# A minibinder against chicken lymphocyte antigen 86

The binder covers an exposed strand edge and a neighbouring hydrophobic patch on lymphocyte antigen 86 from Gallus gallus. Of its 93 residues, a few form a strand paired with that edge, while a long first helix lies across the patch.

Target sequence: EWPTHTVCKEENLEIYYKSCDPQQDFAFSIDRCSDVTTHTFDIRAAMVLRQSIKELYAKVDLIINGKTVLSYSETLCGPGLSKLIFCGKKKGEHLYYEGPITLGIKEIPQRDYTITARLTNEDRATVACADFTVKNYLDY

Starting binder: NAKLEINDDNLSEEDIKLIKLVLLLILKILLKFRKIYYKTDDEKEKEKYFKLFEFFIKNIKNKFFSKSYRKKLIKTYKKDPEEAIELIEKDIN

In silico complex, binder last:
């Protein structure tokens, strides 16, 4: 079991992640936590691949009160399809992602929730898996 | 090659807002992917992304967006995808 990592710990916003891949942990950060609703912020992720990614499939689940309320899946890499610059990388290579996000909202909803993201490859092997826990409080 | 499912049982008002936010982020990601093909002016790929947007919006129930609003979103996306996403941003805010 991997440790829980802190991404953000602000006055009214806490974000944590934990690898759900039994084979490896990974690095994830955001460049600023205090401005996530009003500004563009960068996310960063890094790992050494234990699996090739000739094909890459993503599944994202939003979980509230232990129940999956939204599931999204998508193909990111495949024959004639390369949505990510690192599609096609092989076992042992470094994967680094950095990209901007702008939420475009005034307020993150006041809820505790988990986002689970799993990436699998052409062999149905897990490339990466993450449980993100978000706790958002309003001042009382 | 993209799928979206929503379980809407026993959702609070805050749960609905959160689901809309996550949907907004997914749609922004899809728009970013569509723009990858913009330089090639590949009308076939643009149509695939429109059909995907149409599919997602049609599968969303009335408690999230009304039927008339969903029709407006689909019509707006066909003309200008960024404008459709801005409409959803305004709805959440």
């Amino acid at each position: 079991e991997w440790p829980t990592h802190t991404v953000c710990k602000e006055e009214n916003l806490e974000i944590y992640y934990k690898s759900c891949d039994p084979q490896q942990d990974f690095a994830f950060s955001i460049d600023r936590c205090s401005d996530v609703t009003t500004h563009t912020f960068d996310i960063r992720a890094a790992m050494v691949l234990r699996q090739s990614i000739k094909e890459l499939y993503a599944k994202v689940d939003l979980i509230i009160n232990g129940k999956t309320v939204l599931s999204y899946s998508e193909t990111l890499c495949g024959p004639g399809l390369s949505k990510l610059i690192f599609c096609g990388k092989k076992k042992g290579e470094h994967l680094y992602y950095e990209g901007p996000i702008t939420l475009g909202i005034k307020e993150i909803p006041q809820r505790d929730y988990t986002i689970t993201a799993r990436l699998t490859n052409e062999d149905r092997a897990t490339v990466a898996c993450a449980d993100f826990t978000v706790k958002n409080y309003l001042d009382y | 090659n993209a799928k979206l499912e929503i379980n809407d049982d026993n959702l609070s008002e805050e749960d609905i807002k959160l689901i809309k936010l996550v949907l907004l982020l997914i749609l922004k990601i899809l728009l970013k992917f569509r723009k990858i093909y913009y330089k090639t002016d590949d009308e076939k790929e643009k149509e695939k992304y429109f059909k995907l947007f149409e599919f997602f919006i049609k599968n969303i129930k009335n408690k999230f967006f009304s039927k008339s609003y969903r029709k407006k979103l689909i019509k707006t996306y066909k003309k200008d995808p960024e404008e459709a996403i801005e409409l959803i941003e305004k709805d959440i805010n």

All complexes here are models, and all binding outcomes are predictions rather than measurements.

Binder Lys3, Glu5 and Asn7 form backbone hydrogen bonds with target Ser73, Ser71 and Val69. On helix 1, binder Leu18, Leu21, Val22 and Leu25 cover target residues including Leu62, Ile64, Leu103 and Ile105. Each trial modifies the current lead, the best design so far, which is initially the starting binder.

## Trial 1

The substitutions are p.Lys32Gln, p.Phe56Met and p.Ile60Arg. Binder Lys32 on helix 1 grazes target Tyr97, Phe56 on helix 2 rests on target Tyr72, and loop residue Ile60 has no stable contact.

Against the current lead, predicted binding is judged worse. Gln32 hydrogen-bonds to the backbone of target Pro100 and Met56 keeps its partner, but the binder strand loses packing against target Val69 and Leu70. No single substitution can be blamed.

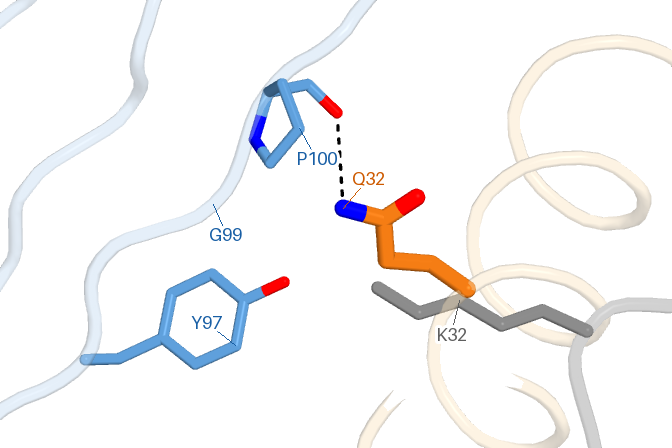
The p.Lys32Gln site, old side chain gray and new orange, with target Tyr97, Gly99 and Pro100 in blue. Throughout, dashed lines are the polar contacts of just the one model drawn; the text follows the consensus of the predictions, so the two can differ.

## Trial 2

This trial combines p.Leu23Ile on helix 1 with p.Lys48Arg and p.Leu52Ile on helix 2. None of the original residues touches the target consistently.

Modelled binding is on par with the current lead, which stays. Ile23 reaches target Leu70, and Arg48 meets target Leu81 but approaches positively charged target Lys83. Repulsion may offset the added packing.

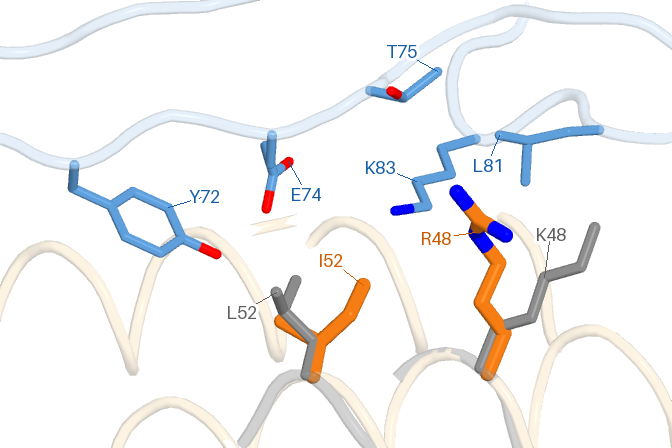
Target Tyr72, Glu74, Leu81 and Lys83 around p.Lys48Arg and p.Leu52Ile, with the old binder overlaid on the new pose.

## Trial 3

Here p.Glu14Ser accompanies p.Lys48Arg. Binder Glu14, on helix 1, lies against target Arg111.

The variant is expected to match the current lead in affinity and is not kept. Ser14 only brushes that arginine, while Arg48 again sits by target Leu81 and Lys83. The glutamate's contact seems dispensable, unless other changes compensate.

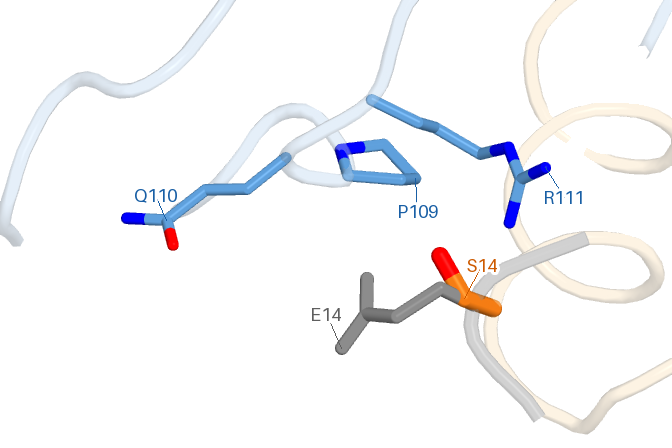
The p.Glu14Ser site beside target Pro109, Gln110 and Arg111.

## Trial 4

The substitutions are p.Leu4Ile and p.Asn93Gln. Binder strand residue Leu4 contacts target Leu70, and the binder's terminal Asn93 hydrogen-bonds to the backbone of target Gly104 and Lys106.

The pair leaves predicted binding potency unchanged and is set aside. Ile4 makes only glancing contact, and Gln93 retains just the bond to target Lys106. New packing elsewhere, including binder Ile19 on target Leu70, may balance these losses.

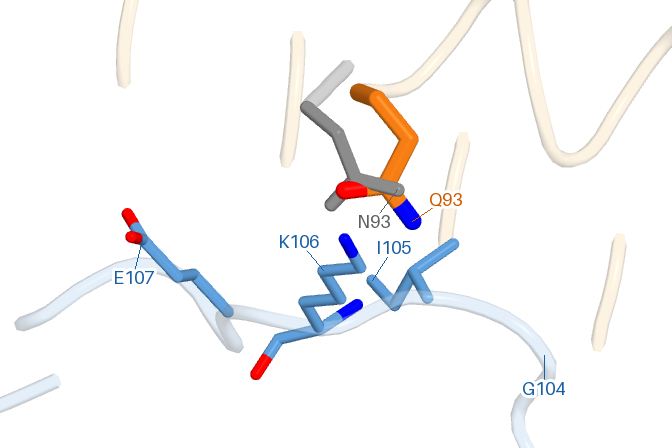
The p.Asn93Gln site along target Gly104 to Glu107.

## Trial 5

Next come p.Phe33Met and p.Tyr38Phe. Binder Phe33, on helix 1, touches target Glu74, Leu76 and Lys83, while binder loop residue Tyr38 has no regular partner.

The variant is predicted to associate as readily as the current lead, which remains. Met33 settles against target Leu76 and Leu84, suggesting that a long, flexible hydrophobic chain can stand in for the ring.

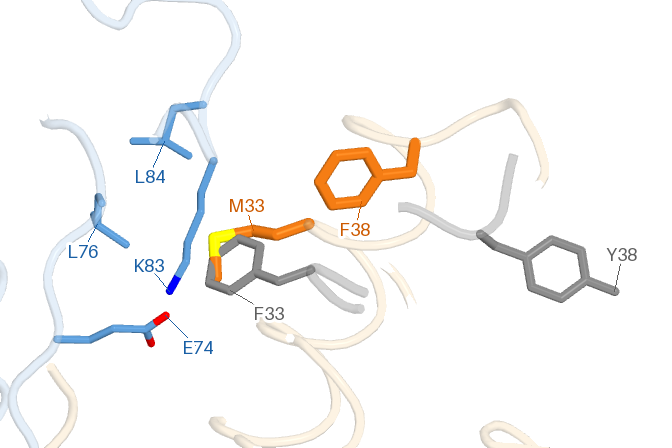
Target Glu74, Leu76, Lys83 and Leu84 with p.Phe33Met and p.Tyr38Phe.

## Trial 6

The substitutions are p.Ala2Pro, p.Asp9Glu and p.Lys32Gln. In the binder's loops, Ala2 touches target Glu74 and Asp9 has no stable contact. Binder Lys32 skims target Tyr97.

According to the prediction, this variant binds better, and it becomes the current lead. Gln32 hydrogen-bonds to target Tyr97 and the Pro100 backbone and lies over target Gly99. Pro2 makes little contact and Glu9 nothing lasting, though binder Asn1 gains a bond to target Thr75. An amide can both donate and accept hydrogen bonds, making Gln32 a plausible contributor, but it also appears in the losing trial 1 and is not isolated here.

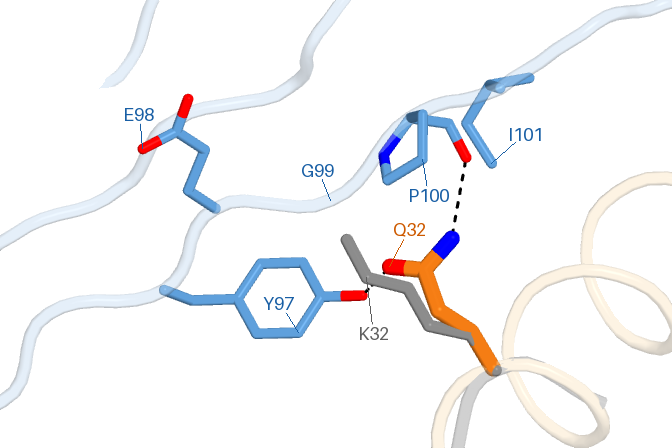
Target Tyr97 to Ile101 around p.Lys32Gln, with the old binder overlaid on the new pose.

## Trial 7

This trial pairs p.Lys48Arg with p.Ile60Arg. In the current lead, Lys48 rests on target Leu81 and Ile60 has no stable target contact.

Compared with that lead, computed binding is judged worse. Arg48 keeps the packing and adds a bond to the backbone of target Gly80, while Arg60 finds no partner. Binder Asn1 loses its bond to target Thr75, so the cost may be indirect.

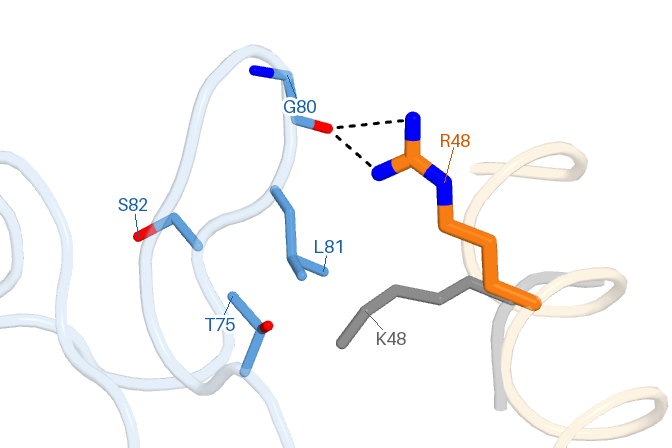
The p.Lys48Arg site with target Thr75, Gly80, Leu81 and Ser82.

## Trial 8

Now p.Glu89Val joins p.Lys48Arg and p.Ile60Arg. Binder Glu89, on helix 4, lies against target Gly104.

Predicted binding is level with the current lead, which stays. Val89 keeps the glycine contact, and Arg48 merely grazes target Ser82. Only p.Glu89Val separates this variant from trial 7, so it appears helpful, perhaps because valine is easier than a carboxylate to shield from water against this loop.

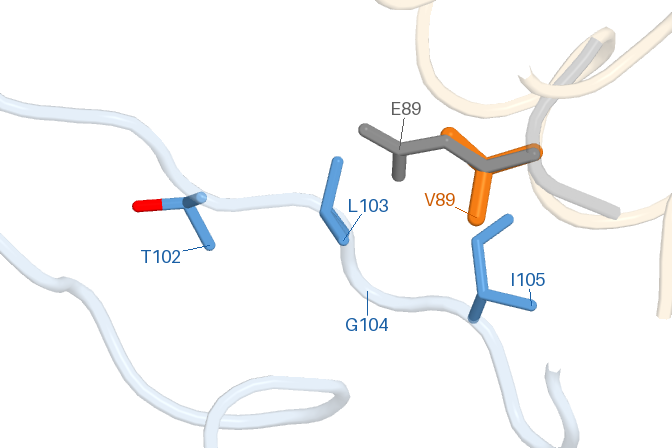
The p.Glu89Val site facing target Thr102 to Ile105.

## Trial 9

The substitutions are p.Glu14Ser, p.Gln32Leu and p.Lys48Arg. Binder Gln32 bonds to target Tyr97 and Pro100, while binder Glu14 and Lys48 touch target Arg111 and Leu81, respectively.

Affinity is expected to equal that of the current lead, so nothing is adopted. Leu32 loses both hydrogen bonds, Ser14 keeps its contact, and Arg48 bonds to the backbone of target Gly80. Either the glutamine's bonds are worth little or other gains mask their loss.

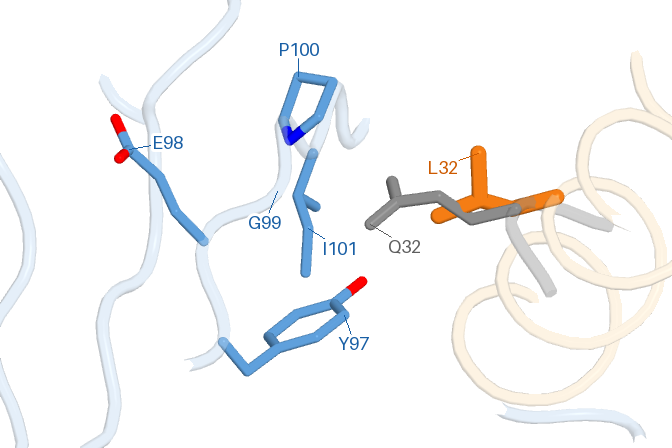
The p.Gln32Leu site beside target Tyr97 to Ile101.

## Trial 10

This trial makes p.Lys3Leu, p.Asn7Gly and p.Ile29Leu. Binder Lys3 pairs with target Ser73, and Asn7 both pairs with and leans on target Val69. Binder Ile29, on helix 1, scarcely reaches target Ile101.

The substitutions render the binder less potent in the prediction. Both backbone pairings survive and Leu29 meets target Ile101, but Gly7 loses the side-chain packing. Glycine's flexibility may also loosen the strand, though its effect is not isolated.

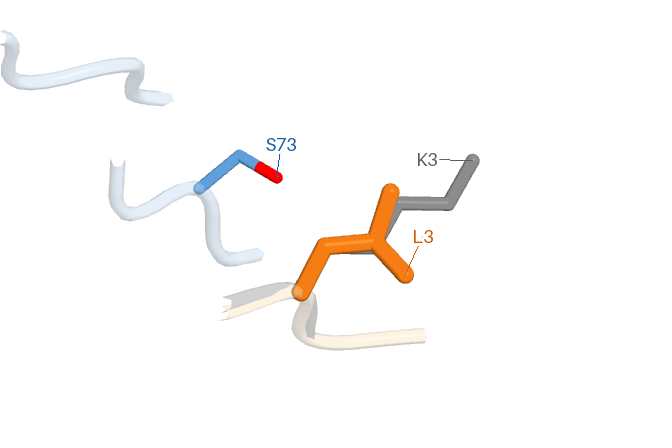
The p.Lys3Leu site opposite target Ser73.

## Trial 11

The substitutions are p.Pro2Ala, p.Gln32Asn and p.Glu45Lys. Binder Pro2 skims the target strand, Gln32 bonds to target Tyr97 and Pro100, and binder Glu45 on helix 2 bonds to the backbone of target Ser82.

The modelled variant associates as readily as the current lead and is not kept. The shorter Asn32 holds only the proline bond, and Lys45 disengages. Ala2 regains target Glu74 and binder Asn1 pairs with the backbone of target Thr75, possibly compensating.

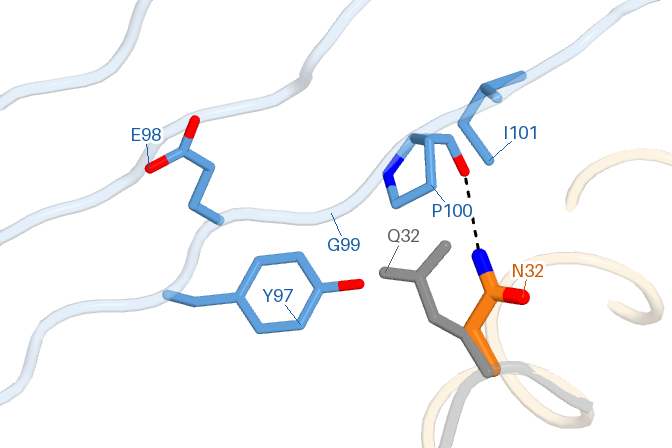
Target Tyr97 to Ile101 around p.Gln32Asn.

## Trial 12

Here p.Lys3Leu comes with p.Phe33Val and p.Glu89Leu. Binder Phe33 now sits among target Leu76, Leu84 and Tyr97. Binder Lys3 pairs with target Ser73, and Glu89 touches target Gly104.

According to the prediction, the variant binds worse than the current lead. Leu3 and Leu89 preserve their contacts, but Val33 misses target Leu76. Valine is shorter than the methionine tolerated earlier and less suited to a helix, making it a suspect, although p.Lys3Leu now features in both this loss and trial 10.

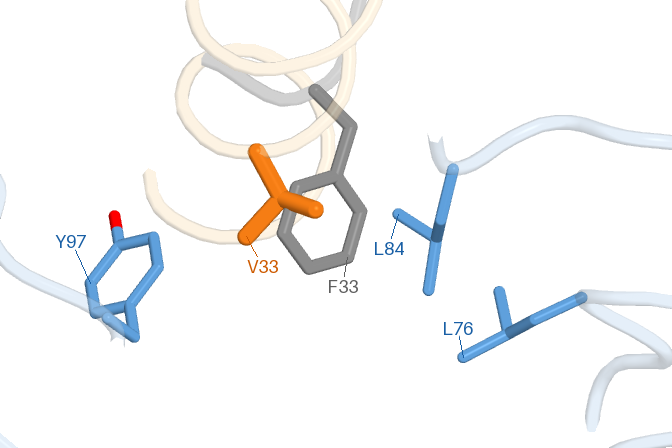
The p.Phe33Val site with target Leu76, Leu84 and Tyr97.

## Trial 13

The substitutions are p.Lys48Arg and p.Glu89Val, at binder positions touching target Leu81 and Gly104, respectively.

Against the current lead, predicted binding is judged better, and both are carried forward. The new residues keep the same partners, so contacts do not explain the gain, though trials 7 and 8 point to valine. This variant is also trial 8 without p.Ile60Arg, which marks that substitution as a liability. Ile60 may support the binder's own fold.

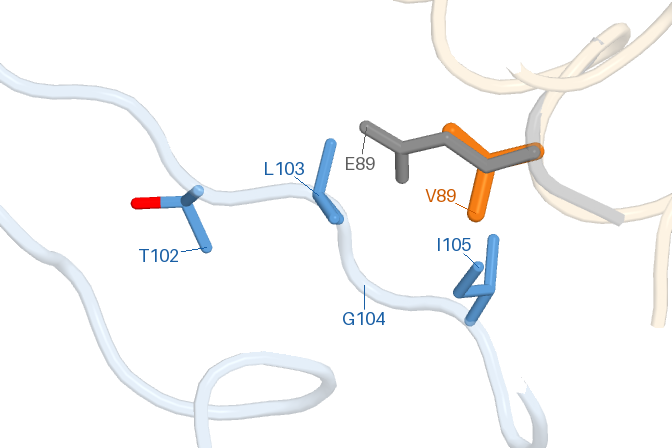
Target Thr102 to Ile105 beside p.Glu89Val.

## Trial 14

This trial combines p.Leu23Ile, p.Leu52Ile and p.Tyr69Leu. Binder Leu23 contacts target Leu70, and Leu52 grazes target Tyr72 and Glu74. Binder Tyr69, on helix 3, has no stable contact.

Computed binding is on par with the current lead, which stays. Ile23 keeps its partner and Ile52 meets target Glu74, while binder Gln32 loses its bond to target Tyr97. The changes seem to trade contacts without net benefit.

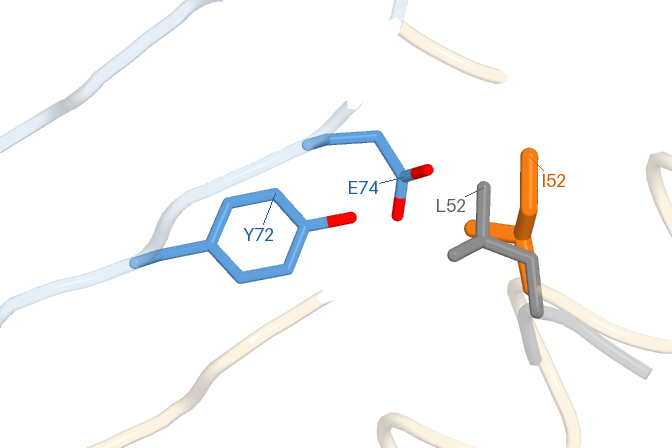
The p.Leu52Ile site near target Tyr72 and Glu74.

## Trial 15

The substitutions are p.Leu21Ile, p.Leu52Ile and p.Ile60Arg. Binder Leu21 lies against target Ile105 and Ile108, whereas binder Leu52 and Ile60 make little or no contact.

The variant is expected to lose affinity relative to the current lead. Contacts at the substituted positions are unchanged, but binder Leu18 loses target Leu62. Given its earlier cost, Arg60 is the likeliest cause.

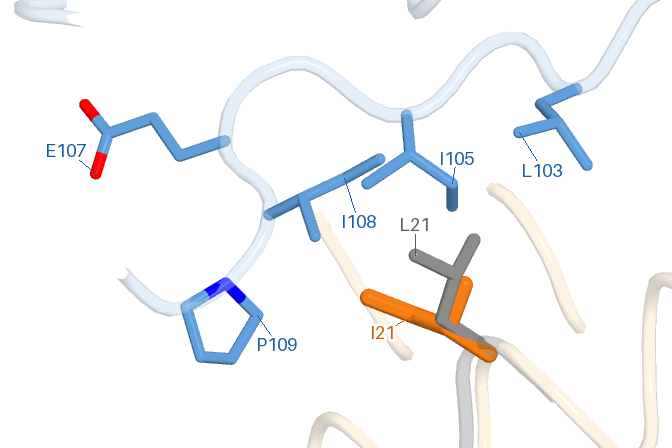
The p.Leu21Ile site with target Leu103, Ile105, Ile108 and Pro109.

## Trial 16

Now p.Leu21Ile comes with p.Phe56Met and p.Tyr69Leu. Binder Leu21 touches target Ile105 and Ile108, binder Phe56 rests on target Tyr72, and binder Tyr69 has no regular partner.

Together they render the binder slightly more potent in the prediction, and the variant becomes the current lead. Ile21 and Met56 keep their partners. Binder Lys17 gains a bond to the backbone of target Glu107, and binder Leu24 reaches target Ile105. Helix 1 may sit a little more snugly, but no single substitution earns the credit.

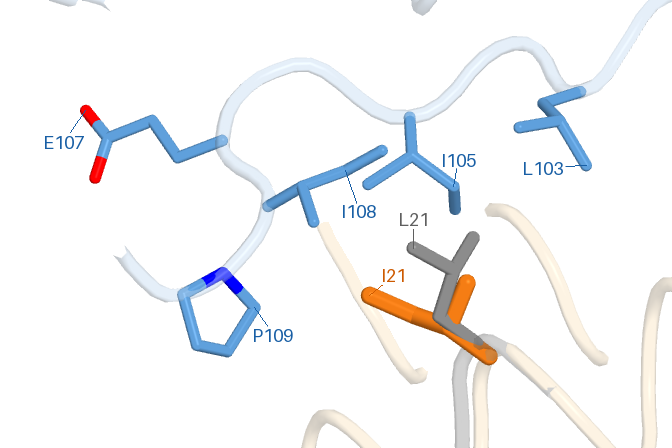
Target Leu103, Ile105, Glu107 and Ile108 around p.Leu21Ile.

## Trial 17

The substitutions are p.Lys3Tyr, p.Lys17Asn and p.Tyr49Thr. Binder Lys3 pairs with target Ser73, and Lys17 engages target Glu107 and Pro109. Binder Tyr49, on helix 2, brushes target Ser82 and Leu84.

The variant is predicted to associate as readily as the current lead and is set aside. Tyr3 preserves the backbone pairing, Asn17 loses the lysine's hydrogen bond, and Thr49 makes no lasting contact. These side chains appear replaceable, at least together.

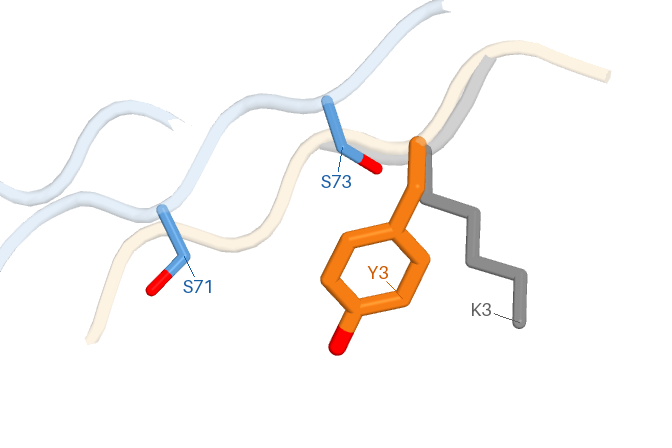
The p.Lys3Tyr site with target Ser71 and Ser73.

## Trial 18

This trial makes p.Leu4Phe, p.Gln32Lys and p.Asn93Gln. Binder Leu4 touches target Tyr72, and Gln32 engages target Tyr97, Gly99 and Pro100. Binder Asn93 bonds to the backbone of target Gly104 and Lys106.

According to the prediction, the variant binds far worse than the current lead. Gln93 keeps its bonds and Phe4 adds target Leu70, but Lys32 retains only the proline bond. Binder Phe33 loses target Leu76 and Tyr97, and binder Ile6 loses target Leu70. Since leucine was tolerated at position 32, missing hydrogen bonds alone seem insufficient. Lysine's charge or crowding by Phe4 may contribute.

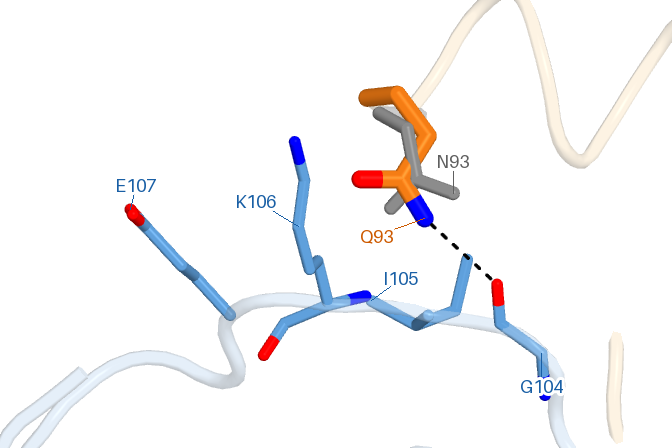
Target Gly104 to Glu107 beside p.Asn93Gln.

## Trial 19

The substitutions are p.Glu5His, p.Asn7His and p.Leu52Arg. Binder Glu5 and Asn7 pair with target Ser71 and Val69, and binder Leu52 skims target Tyr72 and Glu74.

Predicted binding is judged equivalent to that of the current lead, which stays. Both histidines maintain the backbone pairing, and Arg52 forms a salt bridge with target Glu74. Lost packing, including binder Arg48 on target Leu81, may cancel any benefit.

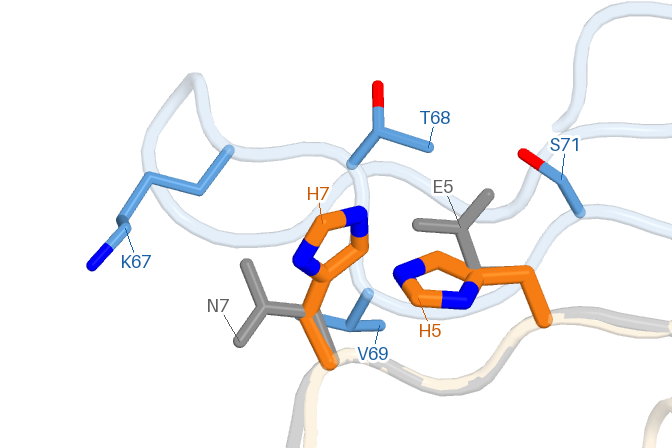
Target Lys67, Thr68, Val69 and Ser71 opposite p.Glu5His and p.Asn7His.

## The resulting design

The overall best is the trial 16 variant, predicted to bind far better than the start. It carries p.Ala2Pro, p.Asp9Glu, p.Leu21Ile, p.Lys32Gln, p.Lys48Arg, p.Phe56Met, p.Tyr69Leu and p.Glu89Val, and its interface is modelled with confidence.

Final binder: NPKLEINDENLSEEDIKLIKIVLLLILKILLQFRKIYYKTDDEKEKERYFKLFEFMIKNIKNKFFSKSLRKKLIKTYKKDPEEAIELIVKDIN

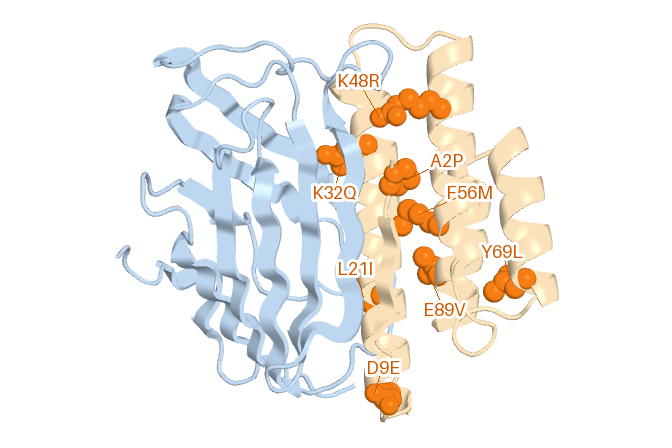
The whole final complex, with the target pale blue, the binder pale orange and side chains that differ from the start as orange spheres.

## What the target wants

The predictions favor a binder strand whose positions 3, 5 and 7 pair with target Ser73, Ser71 and Val69. These backbone bonds survive varied side chains. Alongside, they favor aliphatic residues at binder positions 18, 19 and 21 to 26 over the hydrophobic patch, flanked by binder Asp15 in a salt bridge with target Arg111.

Farther along the helix, the preferred design uses Gln32 to bond with target Tyr97 and Pro100, although other neutral residues are tolerated in combination. Binder position 33 appears to need a large hydrophobic side chain, such as phenylalanine or methionine. At target Gly104 to Lys106, the models favor valine over glutamate at binder position 89 and accept either amide at 93. Binder Arg48 and Met56 cover target Leu81 and Tyr72, with no individual benefit established.

The clearest thing to avoid is arginine at binder position 60, which lowers predicted binding without any stable target contact. Binder Leu3, Phe4, Gly7, Val33 and a return to Lys32 also warrant caution, though each loses only in company with other substitutions.